Substitutions in a nanobody against a putative zinc protease

The target is a putative ATP-dependent zinc protease domain-containing protein from the DPANN group. Its binding site spans a short helix, adjoining loops and neighbouring strands. All structures and outcomes described here are computational predictions, and none comes from an experiment.

Target sequence: MGEYKTLNGKILIGLTEKVNIEHDNGKKNVIAKIDTGATKSSIDTNLAAELRLGPVIKSKLVKSAHGSKLRPIIEATIELAGKNIKSEFTLADRDHMKYRILIGQNILRNGFLIDPGK

Starting nanobody: QVQLVESGGGLVQPGGSLRLSCAASGFTFSDYIMIWVRQAPGKGPEWIAYIVEDEPTYRDDSTKGRFTISRDNAKNTLYLQMTSLKPEDTALYYCARVSTEDSGRTYRGPGTQVTVSS

Backbone model:
Amino acid sequence: MGEYKTLNGKILIGLTEKVNIEHDNGKKNVIAKIDTGATKSSIDTNLAAELRLGPVIKSKLVKSAHGSKLRPIIEATIELAGKNIKSEFTLADRDHMKYRILIGQNILRNGFLIDPGK
Amino acid sequence: QVQLVESGGGLVQPGGSLRLSCAASGFTFSDYIMIWVRQAPGKGPEWIAYIVEDEPTYRDDSTKGRFTISRDNAKNTLYLQMTSLKPEDTALYYCARVSTEDSGRTYRGPGTQVTVSS
């Protein structure tokens, strides 16, 4: 089902959503985690390489309790809930994470509301 | 003043090898992601590989098996070791410093010509 409900002109999405990532010769369908606590979205480094996403356009120093890491930032286009959004993604090692894509505030500000029960 | 100067290009026969160097000055080299790009006659620029600290990422499998990106932070130098060169690799090769997230300017060098011809 590709139809999504709206509320006050915004599209209702859940805590996870199927997204399509555009790449050279098509789209890759994956399930992404919707994370209102993340300022910027991220893609697993190996998935980005598999899809030949890039080039890196800028870098971000990311600090955590475990130290600082320099993360590349790429631009990619995703389809989320029928809406195509070209946006920035940090690359991070998520190979062993349940979700290889995390959708953060930089994408969610494009007209989405989050329903944890969806 | 940020400066990037490539060297090591030239005329080589198919199957040959070249090592390109990119000498960097005017910035803290180890703080930046570095990228190799090539531009063949009549084509747009094509990124080849970038390196985050010591971790390379390659655009595709064709160059990954033949080209190796590396850096020496003590010498402020980026390298591209090329082997098994093909006529299709003929291009202007240049390095670039990837900007930081907060803005900052992308800088590239003037490039070094690689010509693969029998």
């Amino acid at each position: 089902m590709g139809e999504y409900k709206t509320l006050n002109g915004k599209i209702l999405i859940g805590l996870t959503e199927k997204v399509n990532i555009e790449h050279d010769n098509g789209k890759k369908n994956v399930i992404a985690k919707i994370d209102t606590g993340a300022t910027k979205s991220s893609i697993d480094t190996n998935l980005a390489a598999e899809l030949r996403l890039g080039p890196v356009i800028k870098s971000k120093l990311v600090k955590s309790a475990h130290g600082s890491k320099l993360r590349p930032i790429i631009e990619a286009t995703i389809e989320l809930a029928g809406k195509n959004i070209k946006s920035e993604f940090t690359l991070a090692d998520r190979d062993h994470m349940k979700y290889r894509i995390l959708i953060g505030q930089n994408i969610l500000r494009n007209g989405f509301l989050i329903d944890p029960g969806k | 003043q940020v400066q990037l100067v490539e060297s090591g290009g030239g005329l080589v026969q198919p199957g040959g090898s070249l090592r390109l160097s990119c000498a960097a000055s005017g910035f803290t080299f180890s703080d930046y992601i570095m990228i190799w790009v090539r531009q063949a006659p009549g084509k747009g620029p094509e990124w080849i590989a970038y390196i985050v600290e010591d971790e390379p990422t390659y655009r595709d499998d064709s160059t990954k098996g033949r080209f190796t990106i590396s850096r020496d932070n003590a010498k402020n130098t980026l390298y591209l070791q090329m082997t098994s060169l093909k006529p299709e690799d003929t291009a202007l090769y240049y390095c670039a410093r990837v900007s930081t997230e907060d803005s900052g300017r992308t800088y590239r060098g003037p490039g070094t010509q690689v010509t693969v011809s029998s």

Residues are numbered sequentially along each chain, without an antibody scheme. At the start, binder I33, W47, Y50 and V52 together cover target G54, P55, V56 and P72. In CDR3, V98 lies against target V56 to K58, while S99 and E101 form backbone hydrogen bonds with target S59. Each trial modifies the running best, and substitutions are carried forward only where stated.

Trial 1. E55I with D102E is predicted to improve binding. In CDR2, E55 has no stable contact, whereas isoleucine rests against target T45 and N46. Binder V52 also reaches T45, and Y50 gains a hydrogen bond to the target L53 backbone. Position 102 stays unengaged, so nonpolar packing against the helix is the likelier cause, although neither substitution is tested alone. Both are kept.

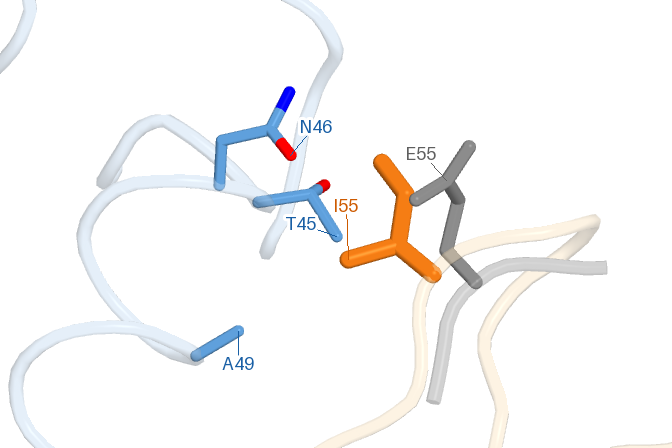
E55I near target T45, N46 and A49, with the old side chain gray, the new one orange and target residues blue. In every panel, a dashed line is a polar contact in that particular model; the description keeps to bonds found in a majority of the models.

Trial 2. I33Y with E101W comes out far behind in the prediction. In the running best, I33 of CDR1 contacts target V56 and P72, while E101 forms a salt bridge with target K40. The variant cannot be placed reliably; aromatic bulk, the lost charge or both may be responsible.

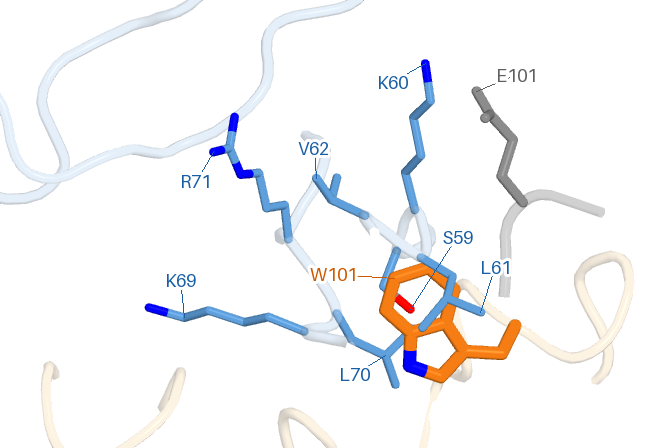
E101W overlaid on the earlier pose, near target S59, K60, L61 and L70.

Trial 3. D31Y with E101G is predicted to diminish binding sharply. Binder D31 only grazes target L70, but E101 lies along target K58, K60 and I73 besides pairing with K40. Glycine removes that side chain and may loosen CDR3, though without a dependable pose the explanation is tentative.

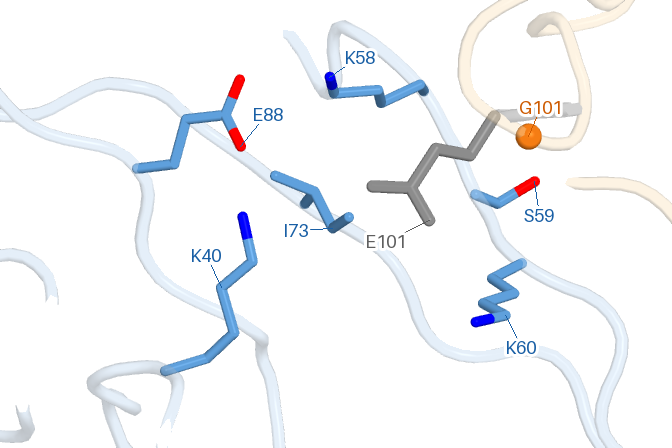
E101G beside target K40, K58, K60 and I73.

Trial 4. The variant with I55E and Y58F is expected to be a weaker binder. Restoring glutamate forfeits the packing on target T45 and N46, and binder Y50 loses its hydrogen bond. Y58 merely brushes target R52, and phenylalanine finds no lasting contact. This suggests that the reversal at position 55 matters more.

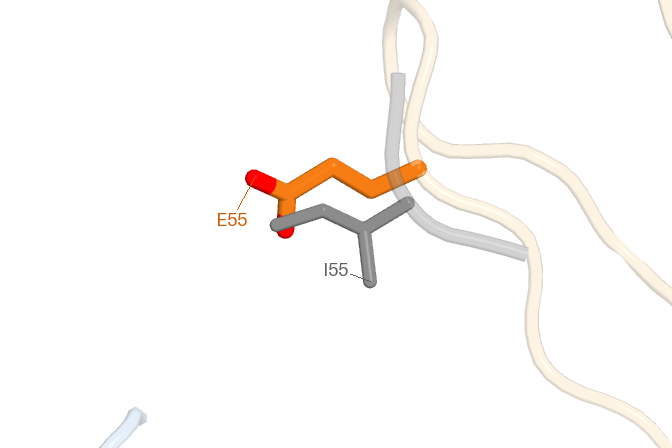
I55E, with no target residue near enough to draw.

Trial 5. I55Y alone is predicted to impair binding. Tyrosine fails to take over the contacts with target T45 and N46. Binder V52 also leaves T45, and binder E53 loses a salt bridge to target K69. The helix surface appears to suit isoleucine better than a large ring.

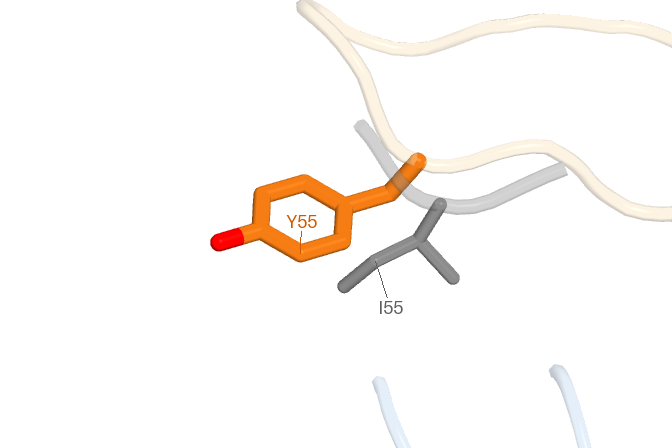
I55Y, with no target residue within drawing range.

Trial 6. Together, V52I, I55V and V98I come out far behind in the prediction. Binder residue 52 exchanges target T45 for L70, residue 55 leaves the helix, and residue 98 loses target V56. Each side chain changes by only one carbon, which suggests a closely fitted surface, but their effects cannot be separated.

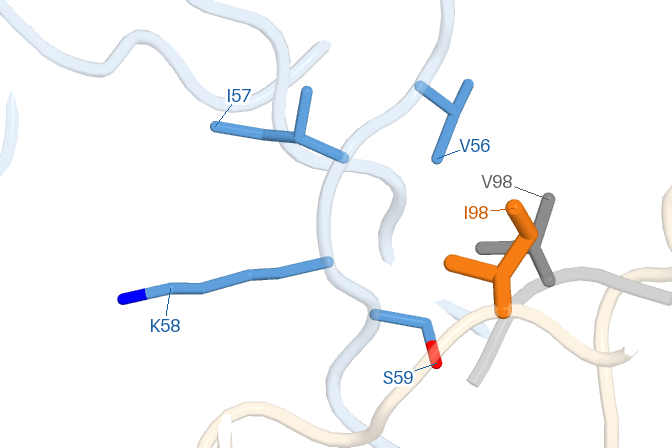
V98I alongside target V56, I57, K58 and S59.

Trial 7. Y50D with Y58D is predicted to impair binding severely. Binder Y50 spreads over target G54, P55, V56 and L91 and hydrogen-bonds to the L53 backbone, whereas binder Y58 is peripheral. No trustworthy pose emerges, plausibly because a short, charged aspartate is a poor substitute on this largely nonpolar patch.

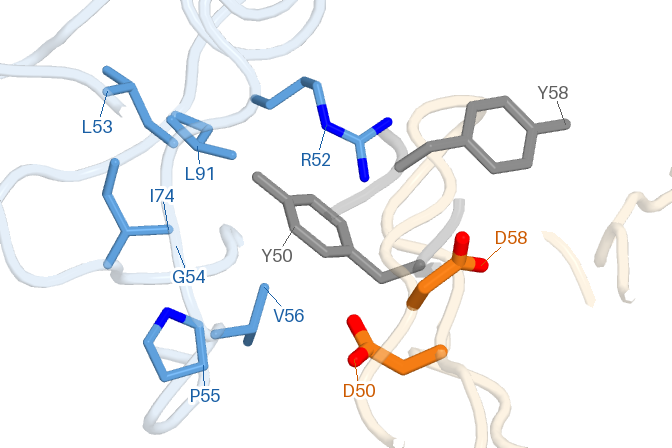
Y50D and Y58D near target R52 to V56 and L91.

Trial 8. With Y50L and V52N, the nanobody is expected to be a much weaker binder. Leucine has no hydroxyl to offer the target L53 backbone, and asparagine puts a polar amide where valine meets target T45 and P72. Either could be costly, but the variant's placement is too uncertain to assign contacts.

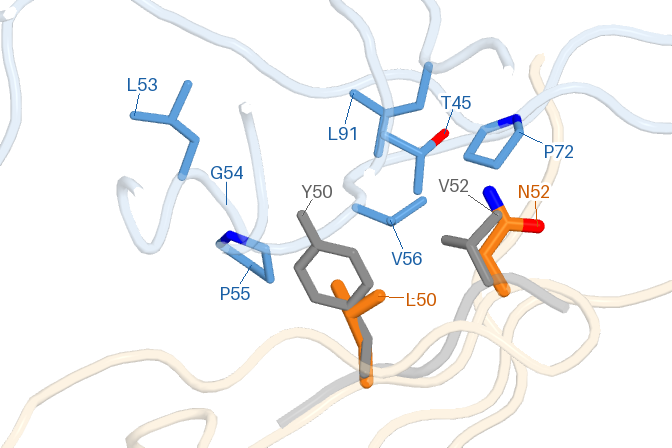
Y50L and V52N overlaid on the earlier pose, near target T45, L53, V56 and P72.

Trial 9. T100F comes out behind in the prediction. In CDR3, threonine only skims target K58, S59 and L70, while phenylalanine settles against L70. However, binder V52 loses target T45 and binder E53 loses its salt bridge, so the local gain may come at the expense of CDR2.

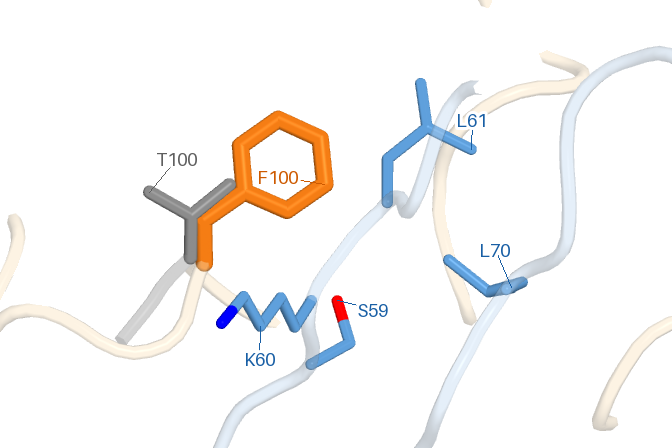
T100F next to target S59, K60, L61 and L70.

Trial 10. T57I is predicted to boost binding. This CDR2 threonine already contacts target A49 and R52; isoleucine retains both and adds A48. A larger, wholly nonpolar side chain probably covers the helix alanines better. The variant becomes the running best.

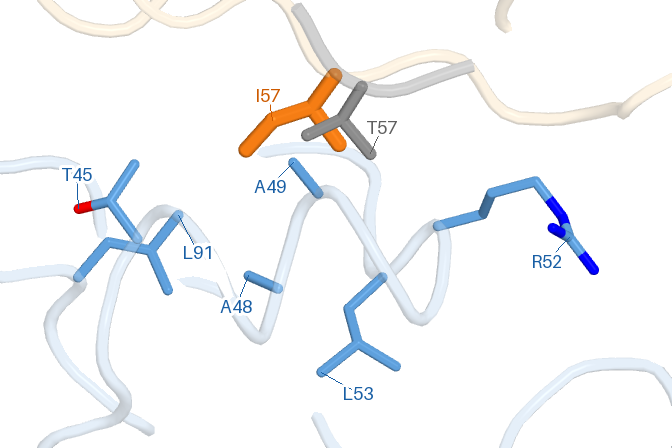
T57I facing target A48, A49 and R52.

Trial 11. E53D with E101D leaves predicted binding essentially unchanged. The shorter D101 gives up the salt bridge to target K40, the backbone bond to S59 and the packing on K60 and I73. Meanwhile, binder D53 forms a salt bridge with target K69, which E53 by now hardly reaches. Gain and loss may cancel, and the running best stands.

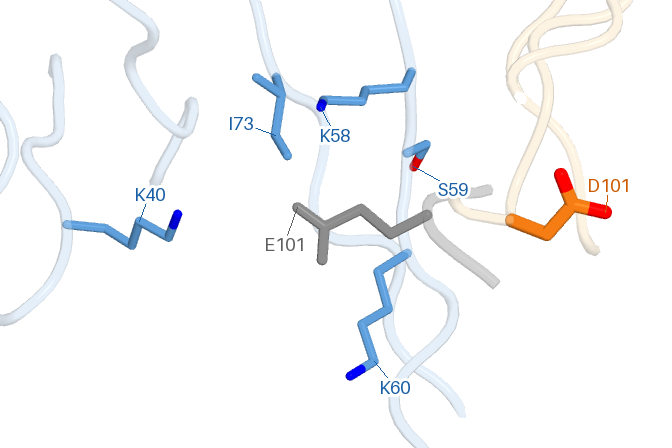
E101D near target K40, S59, K60 and I73.

Trial 12. I55F with P56A is predicted to diminish binding. Phenylalanine still touches target T45, but binder V52 no longer does, and alanine loses proline's marginal contact with target A49. Either the bulkier ring or the loss of proline's rigidity could unsettle CDR2.

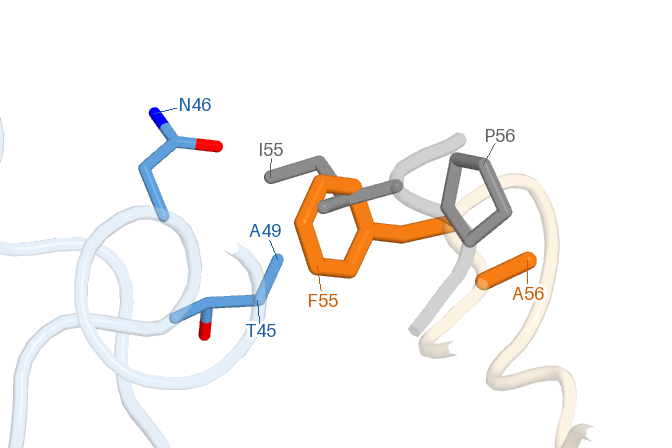
I55F and P56A beside target T45, N46 and A49.

Trial 13. I57A alone comes out far behind in the prediction. Alanine keeps contact with target A49 but falls short of A48 and R52. Taken with trial 10, this implies that the position needs reach as well as nonpolar character.

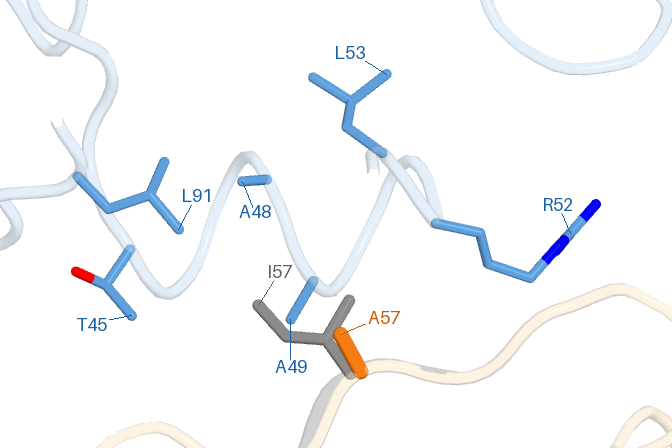
I57A opposite target A48, A49 and R52.

Trial 14. The Y50M variant is expected to be a far weaker binder. Methionine retains target P55 and V56 but loses G54, L91 and the hydrogen bond to L53, and binder I57 slips off target A48. This single substitution isolates the tyrosine's importance, which probably reflects both its ring and its hydroxyl.

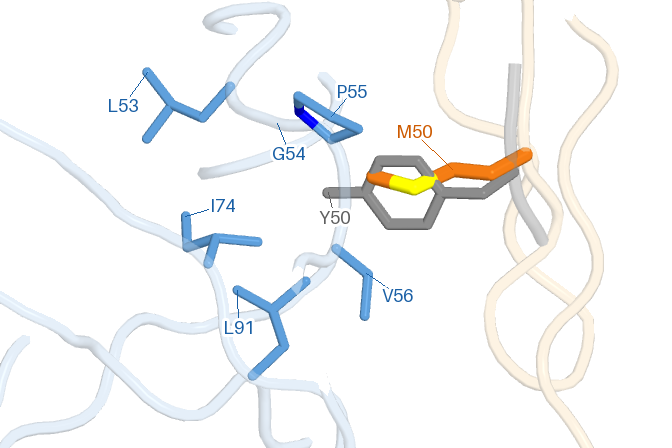
Y50M among target L53, G54, P55, V56 and L91.

Trial 15. T100N, E101D and T106Y together come out ahead in the prediction. Binder residue 100 moves from target L70 to L61, forming a backbone hydrogen bond there. Unlike the unengaged T106, Y106 lies against target I57 and hydrogen-bonds to the V56 backbone. D101 keeps only its backbone bond to target S59, while binder E102 now also bonds to S59 and takes over target K40, K60 and I73. CDR3 thus seems to engage the strand more fully, though no single substitution can be credited. All three are kept.

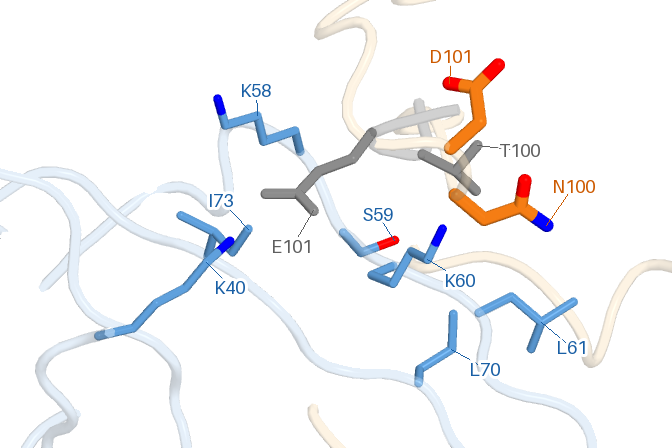
E101D and T100N along target K58 to L61, with K40, L70 and I73 nearby.

Trial 16. D31N with V98L is predicted to impair binding. Binder residue 31 still contacts target L61, and leucine adds target S59 to valine's V56 and K58. Elsewhere, binder W47 and Y50 lose target G54, while binder R59 gains target R52 and L53. These mixed changes do not clearly explain the result.

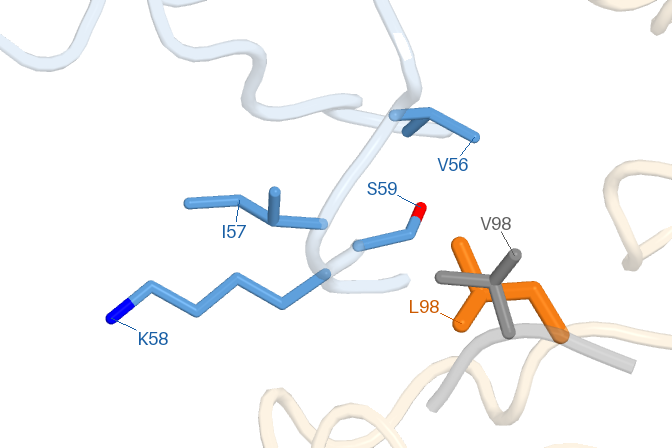
V98L against target V56, I57, K58 and S59.

Trial 17. I57W with S99L is predicted to diminish binding greatly. Tryptophan leaves target A48 and R52 for T45, L91 and the L53 backbone, possibly crowding binder Y50, which loses target G54 and L91. Leucine at position 99 loses serine's backbone hydrogen bonds to target S59. Either disruption could account for the decline.

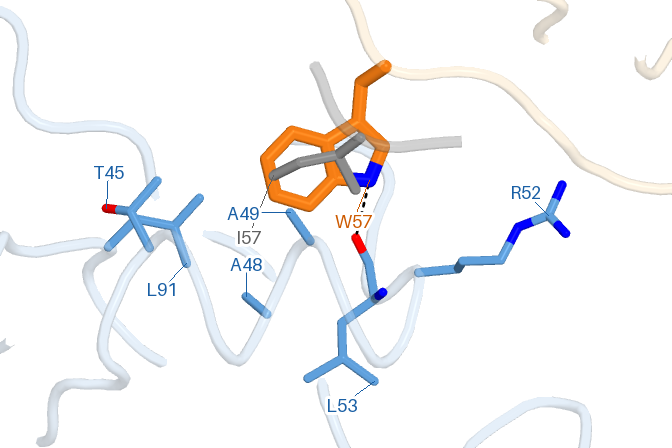
I57W near target T45, A49, L53 and L91.

The best design overall is that of trial 15, carrying E55I, T57I, T100N, E101D, D102E and T106Y. It comes out far ahead of the start in the prediction, and its interface is modelled with confidence.

Final nanobody: QVQLVESGGGLVQPGGSLRLSCAASGFTFSDYIMIWVRQAPGKGPEWIAYIVEDIPIYRDDSTKGRFTISRDNAKNTLYLQMTSLKPEDTALYYCARVSNDESGRYYRGPGTQVTVSS

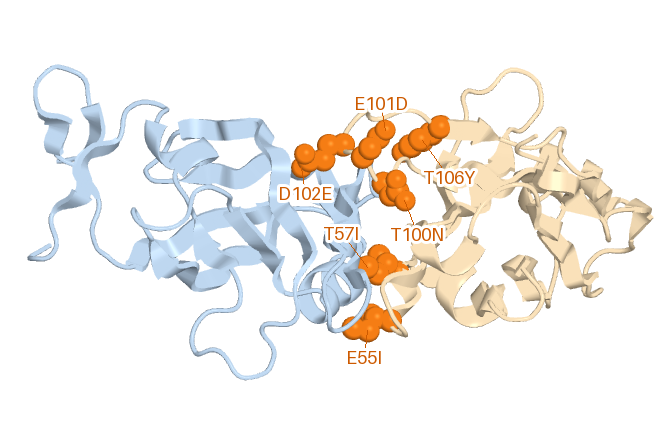
The final complex, with the target pale blue, the binder pale orange and side chains that differ from the start as orange spheres.

The predictions favour a binder that covers the target's helix and adjoining loop with CDR2 and follows its strand with CDR3. The clearest preferences are tyrosine at binder position 50, combining packing with a hydrogen bond to target L53, and isoleucine at 55 and 57 against the helix. Binder I33, W47, V52 and V98 supply the surrounding nonpolar contacts. Binder residues 99 to 102 pair through their backbones with target S59 and L61. Here the favoured combination includes S99, N100, an acidic side chain within reach of target K40, and Y106, although their individual contributions remain unresolved.

The predictions disfavour replacing binder Y50, shortening residue 57 to alanine, and placing aromatic rings at 55 or 100. Combined substitutions also argue, less directly, against tryptophan at 57, larger side chains at 52 and 98, and glycine or tryptophan at 101. A new contact is best judged by what it displaces: variants that pull binder V52 off target T45 consistently come out behind in the prediction.